Interviewer: How does a binder hold a patch where charged, flexible lysines surround a tyrosine and a histidine? That is the problem at this site on bacterial ribosomal RNA small subunit methyltransferase I.

The target is: MAKISFKVVSIPGQLYIVSTPIGNLEDISIRALNVLKEVDLIACENIGLSGRLLKKYDIQTKRIKYSDHNESYKSNKIVDLIAKGKNIALISDAGTPCISDPGYRLVNKANRRSIKVNSIPGPSSVISSLSVSGLPTDRFMFLGFVPKKKGRKKFLQYMSEIKNSTLVVFESPVRFIKLLNDIKIYLGNRIISVCREITKVYDEVYLGTVEECLTHFSEKTVKGEITIVISKEGYRL

The starting nanobody is: QVQLVESGGGLVQAGGSLRLSCAASGFIDEYSAFYWYRQAPGKEREWVAAIDYKDGDTEYADSVKGRFTISRDNAKNTVYLQMNSLKPEDTAVYYCYVDNDADYWGQGTQVTVSA

Predicted structure:
Amino acid sequence: MAKISFKVVSIPGQLYIVSTPIGNLEDISIRALNVLKEVDLIACENIGLSGRLLKKYDIQTKRIKYSDHNESYKSNKIVDLIAKGKNIALISDAGTPCISDPGYRLVNKANRRSIKVNSIPGPSSVISSLSVSGLPTDRFMFLGFVPKKKGRKKFLQYMSEIKNSTLVVFESPVRFIKLLNDIKIYLGNRIISVCREITKVYDEVYLGTVEECLTHFSEKTVKGEITIVISKEGYRL
Amino acid sequence: QVQLVESGGGLVQAGGSLRLSCAASGFIDEYSAFYWYRQAPGKEREWVAAIDYKDGDTEYADSVKGRFTISRDNAKNTVYLQMNSLKPEDTAVYYCYVDNDADYWGQGTQVTVSA
Repeated sequence: MAKISFKVVSIPGQLYIVSTPIGNLEDISIRALNVLKEVDLIACENIGLSGRLLKKYDIQTKRIKYSDHNESYKSNKIVDLIAKGKNIALISDAGTPCISDPGYRLVNKANRRSIKVNSIPGPSSVISSLSVSGLPTDRFMFLGFVPKKKGRKKFLQYMSEIKNSTLVVFESPVRFIKLLNDIKIYLGNRIISVCREITKVYDEVYLGTVEECLTHFSEKTVKGEITIVISKEGYRL
Repeated sequence: QVQLVESGGGLVQAGGSLRLSCAASGFIDEYSAFYWYRQAPGKEREWVAAIDYKDGDTEYADSVKGRFTISRDNAKNTVYLQMNSLKPEDTAVYYCYVDNDADYWGQGTQVTVSA
């Protein structure tokens, strides 16, 4: 009886950067599922959080933790395992690893060791938010999470200096209304798109001026990570 | 399945020392590591130190580097945190954690550092 293997992970000793859903588990690609099933190990940010996705798709592959708190030594160990022929996938809690998530040091070390690093494309809250924002996307800058306390003023001042590019930032729901006020103070009454819960049941995209957004969200209970797309200076609808 | 039990917490004056222990039961995977985290009242849980199970490589948070030492005894399946030159800001509940086939946390041990 001939076994026909359509393995996606057929060459030993490679690293796979695998995008995972940002809210709807059906957003995982077929290729991502096959890679996650076929690699020797899955490096993940939080072992518990990855469990729901992996259980849904019956992925039995062993997981190991890879986070900011072990990255300096775990990256060396992972690269050494790959150099000995292991295939290892990297995932984050959601979306695309290495983008505001741990992993760039691992990818850097793999590249310096001439290890093949494969992108398994898929969900990204940054790209998804831009695509539905209704704002120009020919040039954009992703700035990550707005600092909680220390360095917040300097960060906002830096944002105000970037005048010719669409900006993308993340914020927590707790600080969201404060961020809208800070944007108005430092950047002015810009046109923005507030994207929340993308791919989930309460998916919302709201396009307006900062003042319109303040009015719209002031009495709402806002949950989950928020992505704010901020138009360049002088942009008008 | 892994179970973790912390001990060694208590009250100590600033500048003093404490040694925390975390006894692990169950199988520890060769890829796993032991971690200490801490949580002060009203603050988020923060990472303190890590030690790799297999090779014993260590990592420390900047706030404790040079004062705290993580170590382990594989025969006893126990990890330790030696805390020296303690400061009032080190006051917290200290948790042992292992990244095995799942996330395993201990119940925590209180450390209180008085001025």

Designer: All structures and binding effects here come from a prediction model, with none measured in a laboratory. Numbering is sequential along each chain, without an antibody scheme.

Interviewer: Take S32A in the binder's CDR1, where serine has no steady contact with the target. Does predicted affinity go up or down?

Designer: Up, by a lot, and this mutant becomes the parent. Ala32 only grazes target Lys74, but the pose shifts. Binder Ala33 and Tyr35 settle against target Tyr73, and binder Tyr37 moves its hydrogen bond to the backbone of target His69. The gain probably comes from that reseating.

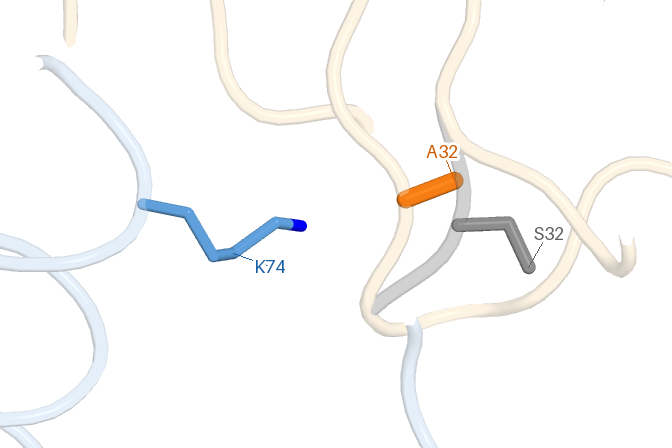
S32A beside target Lys74, with the old side chain gray, the new one orange and target residues blue. Each close-up shows one of several predicted models, with close polar atoms joined by dashes; the text goes by what most predictions agree on, which may be fewer bonds.

Interviewer: Binder Asp52 and Asp55, in CDR2, both form salt bridges with target Lys77. I claim D52Y with D55L would impair recognition. True?

Designer: True, predicted recognition is badly impaired, and the model cannot place the binder reliably. Losing both charge partners of that lysine may matter, but this pair cannot separate the edits.

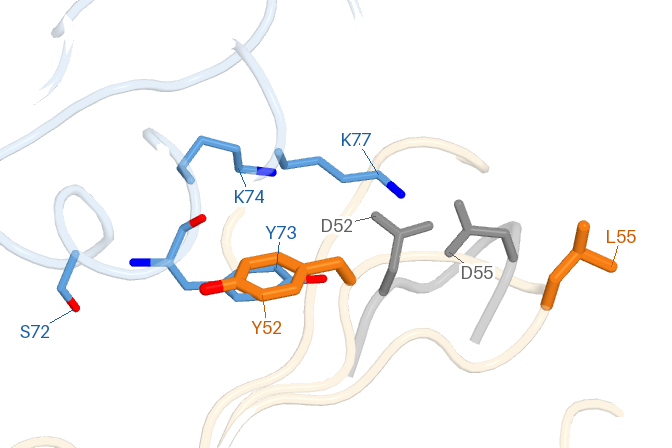
D52Y and D55L laid onto the parent's pose, near target Tyr73, Lys74 and Lys77.

Interviewer: Would D52Y alone, replacing just one partner of target Lys77, lose grip?

Designer: Yes, the modelled grip loosens greatly, again without a dependable pose. This edit is enough to do the damage, perhaps because the ring is hard to accommodate in this parent's interface.

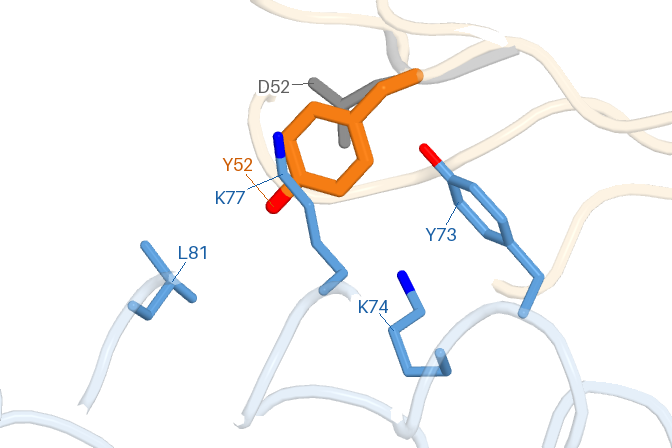
D52Y laid onto the parent's pose, near target Tyr73, Lys74, Lys77 and Leu81.

Interviewer: In CDR3, binder Tyr97 rests on target His69, while binder Asp99 hydrogen-bonds to target Asn70 and pairs with target Lys74. Would Y97H with D99T hurt?

Designer: Yes, predicted binding is much weaker, and no clear pose emerges. Threonine cannot replace the salt bridge, which is a plausible cause, though either edit could be responsible.

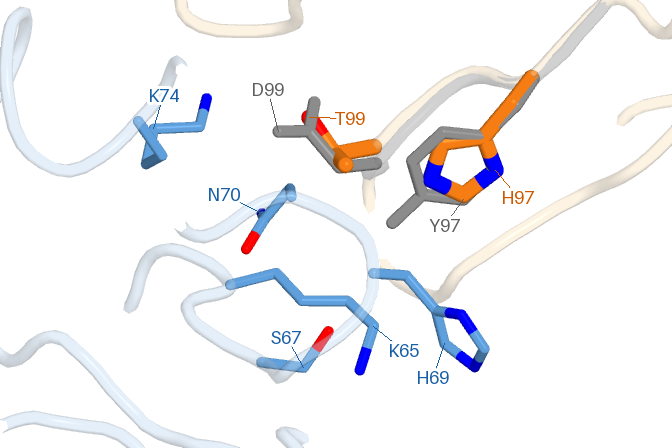
Y97H and D99T laid onto the parent's pose, near target His69, Asn70 and Lys74.

Interviewer: Binder Asn100, also in CDR3, brushes target Ile47 and Lys65. Should we expect N100T to improve things?

Designer: No, expect no meaningful change, so the parent stays. Threonine brushes the same residues, suggesting that neither side chain contributes much.

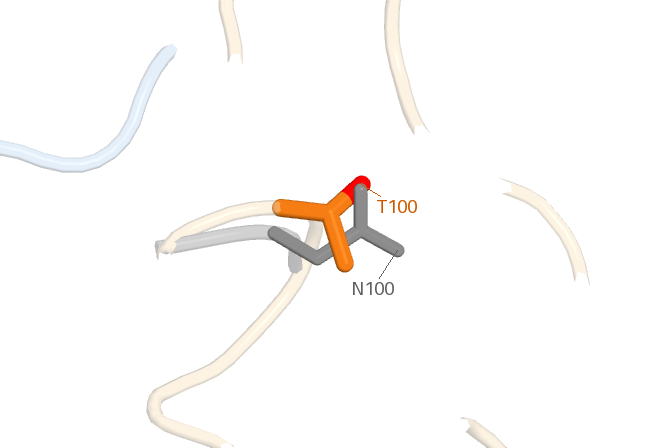
N100T, with no target residue close enough to draw.

Interviewer: Binder Ala33, in CDR1, lies against target Tyr73. How does A33Q bind compared with the parent?

Designer: Far more weakly, by prediction, and its placement is uncertain. A methyl group probably fits beside that ring where a longer, polar side chain does not.

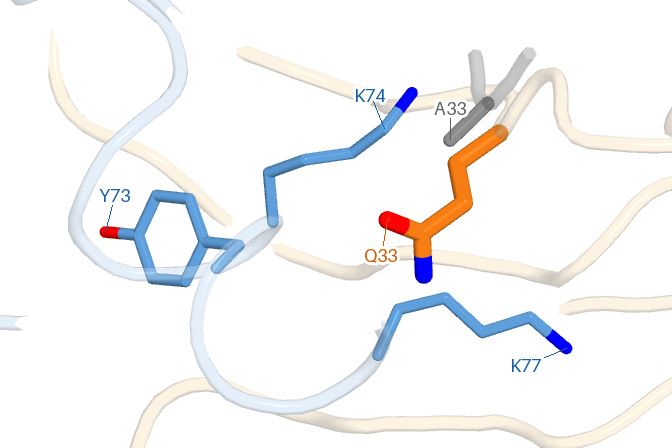
A33Q with target Tyr73, Lys74 and Lys77.

Interviewer: Y35A removes a CDR1 ring that contacts target Asn70 and Tyr73. Which way does affinity move?

Designer: Up in the prediction, making this the new parent. Ala35 still touches target Tyr73. Binder Trp47 now meets target Ser72 and Tyr73, and binder Glu59 reaches target Asn76, although binder Asp57 loses its bonds to target Tyr73 and Lys77. Removing bulk seems to let the neighbours close in.

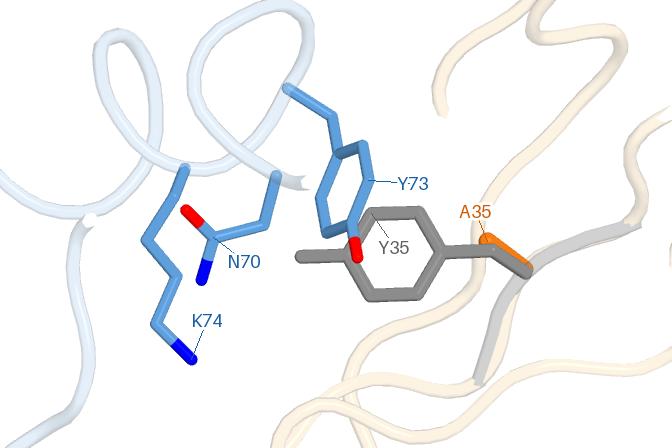
Y35A with target Asn70, Tyr73 and Lys74.

Interviewer: Back to binder Ala33, against target Tyr73. A33R would impair recognition: true or false?

Designer: True, and the predicted loss is large. Arginine still contacts that ring, but the pose shifts. Binder Ala35 leaves it, and binder Tyr31 and Tyr37 lose their backbone hydrogen bonds with target Lys74 and His69. As with glutamine, I infer too little room.

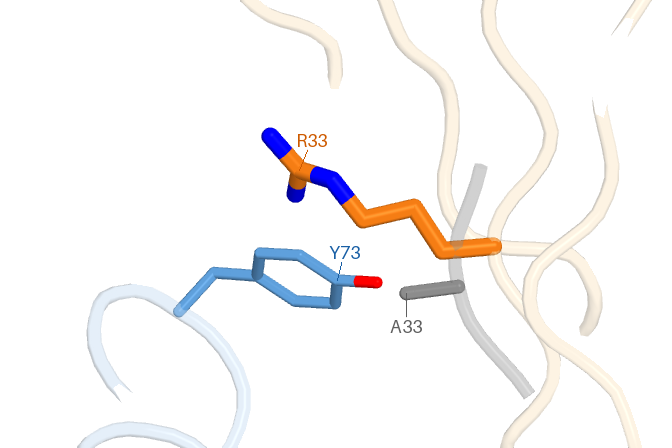
A33R with target Tyr73.

Interviewer: D52Q neutralizes the binder aspartate that leans on target Lys77 and pairs with its charge. Would the grip loosen?

Designer: No, the computed grip stays about the same, and the parent is kept. Glutamine lies against the lysine without a salt bridge. That charge looks dispensable, so the trouble with D52Y more likely concerns fit.

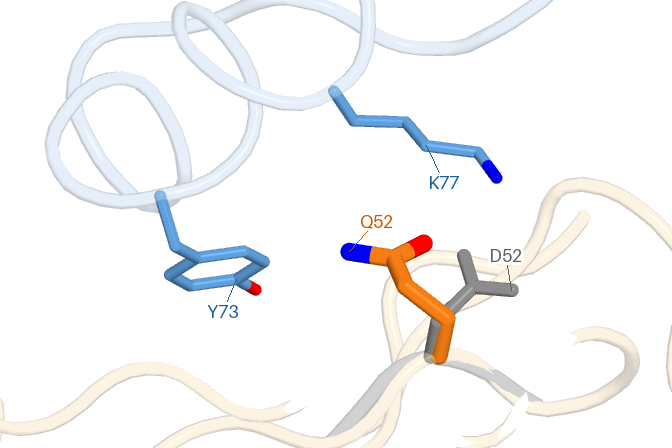
D52Q with target Tyr73 and Lys77.

Interviewer: In CDR3, binder Asp101 skims target Ile47, while binder Asp103 contacts target His69 and forms a salt bridge with target Lys65. Would D101W with D103H hurt the grip?

Designer: Yes, it is predicted to weaken sharply, leaving no trustworthy pose. Added bulk or lost negative charge near the lysine could each explain that.

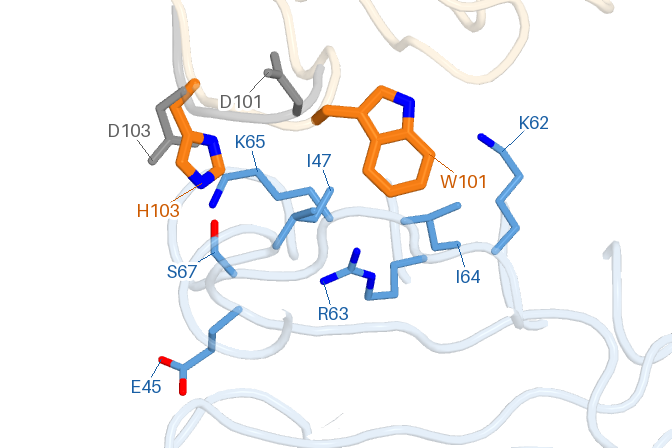
D101W and D103H laid onto the parent's pose, near target Ile47, Lys62 and Lys65.

Interviewer: Binder Tyr31, in CDR1, touches target Leu41, Lys62, Ile64 and Leu81, with a backbone hydrogen bond to target Lys74. Binder Asp52 still pairs with target Lys77. Should Y31L with D52Y improve the binder?

Designer: Yes, improvement is expected, and both edits carry forward. Leu31 keeps the hydrogen bond and the contacts with target Lys62 and Ile64. Tyr52 lies along target Lys74 and Lys77 and hydrogen-bonds to the backbone of target Tyr73. Binder Glu30 also replaces binder Asp29 as the partner of target Lys62.

Lysine's hydrocarbon stem can support an aromatic ring, which may favor Tyr52. Since D52Y fares badly in the earlier parent, Y31L or the inherited Y35A probably changes its fit.

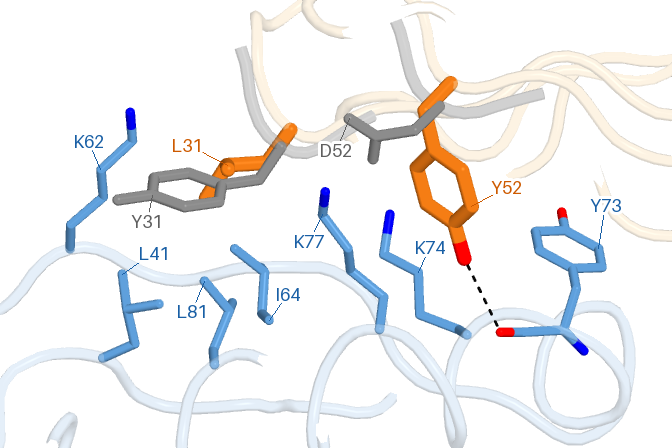
Y31L and D52Y with target Lys62, Ile64, Tyr73, Lys74 and Lys77.

Interviewer: Y97M replaces the CDR3 ring resting on target His69. How does its binding compare with the parent's?

Designer: It is predicted to bind about equally, and is not adopted. Methionine only brushes target His69 and Tyr73. Binder Asp103 loses contact with that histidine, while binder Tyr52 gains packing against that tyrosine, so the changes may cancel.

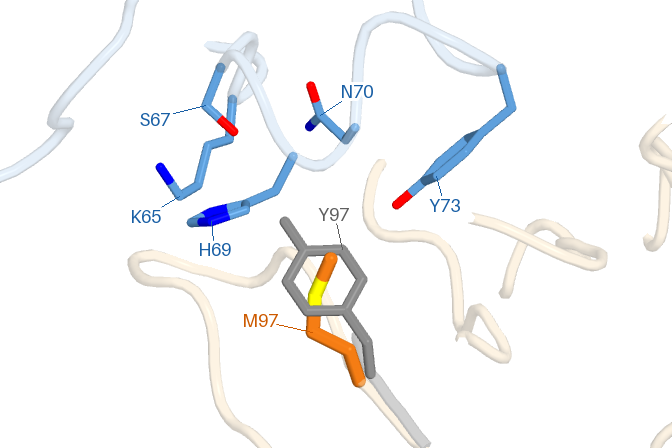
Y97M with target Lys65, His69 and Tyr73.

Interviewer: Binder Leu31 contacts target Lys62 and Ile64, and binder Asn100 grazes target Ile47 and Lys65. Does L31Y with N100T push affinity up or down?

Designer: Neither, the model suggests, so the parent stands. Tyr31 regains target Leu41 and Leu81, target Lys62 returns to binder Asp29, and Thr100 stays peripheral. Binder Tyr31 and Tyr52 can apparently coexist here. That points to Y35A as what accommodates Tyr52, although N100T clouds the comparison.

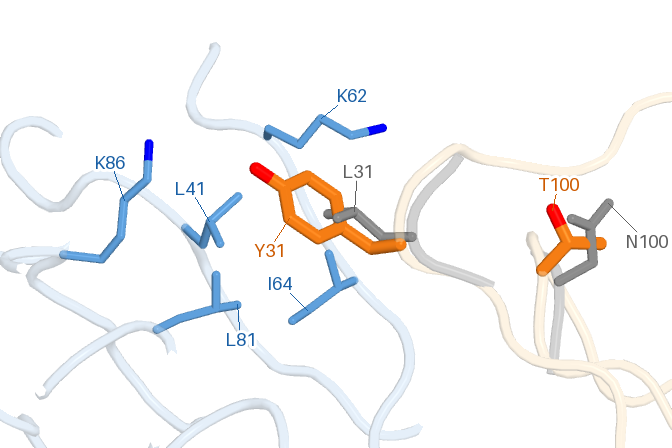
L31Y and N100T with target Leu41, Lys62, Ile64 and Leu81.

Interviewer: Binder Ala50, in CDR2, sits against target Tyr73. Would the A50R mutant lose grip?

Designer: Yes, the predicted grip is far looser. Arginine keeps touching the ring, but binder Ala35 loses it, binder Trp47 leaves target Ser72, and binder Tyr37 loses its hydrogen bond to target His69. The long side chain probably wedges the surfaces apart.

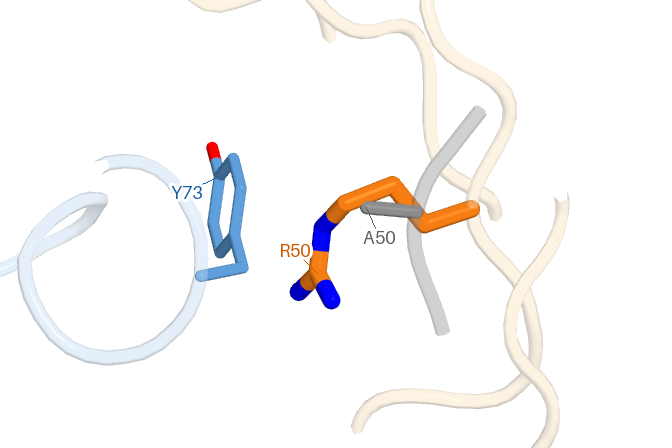
A50R with target Tyr73.

Interviewer: D55L removes the CDR2 salt bridge to target Lys77. Would that hurt?

Designer: No, binding is expected to hold steady, and the parent remains. Leucine makes only glancing contact with the lysine. The bridge may be worth little, as is common when water competes for the charges.

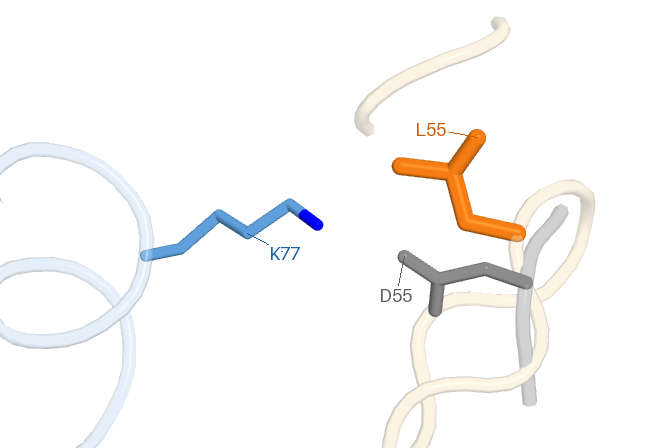
D55L with target Lys77.

Interviewer: Which design comes out best overall?

Designer: The one carrying Y31L, S32A, Y35A and D52Y. It is predicted to bind far better than the start, with moderate confidence in its interface.

Its sequence is: QVQLVESGGGLVQAGGSLRLSCAASGFIDELAAFAWYRQAPGKEREWVAAIYYKDGDTEYADSVKGRFTISRDNAKNTVYLQMNSLKPEDTAVYYCYVDNDADYWGQGTQVTVSA

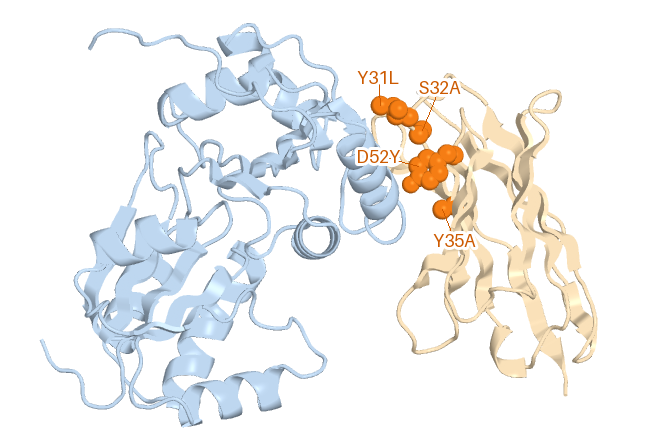
The final complex, with the target pale blue, the binder pale orange and side chains that differ from the start as orange spheres.

Interviewer: What does this target want from a binder?

Designer: The predictions favor room for target Tyr73, with alanines at binder positions 33, 35 and 50 and binder Trp47 alongside. They prefer alanine to serine at binder position 32, apparently for how it seats the nanobody. Binder position 31 accepts leucine or tyrosine against target Lys62 and Ile64, while binder Tyr52 suits target Lys74 and Lys77 only in designs that also carry Y35A.

They also favor keeping binder Tyr37 bonded to the backbone of target His69, and binder Asp99 and Asp103 facing target Lys74 and Lys65, though the evidence for those acids comes from paired edits. The salt bridges to target Lys77 look expendable. Above all, avoid long side chains at binder positions 33 and 50, where they seem to crowd the target's tyrosine.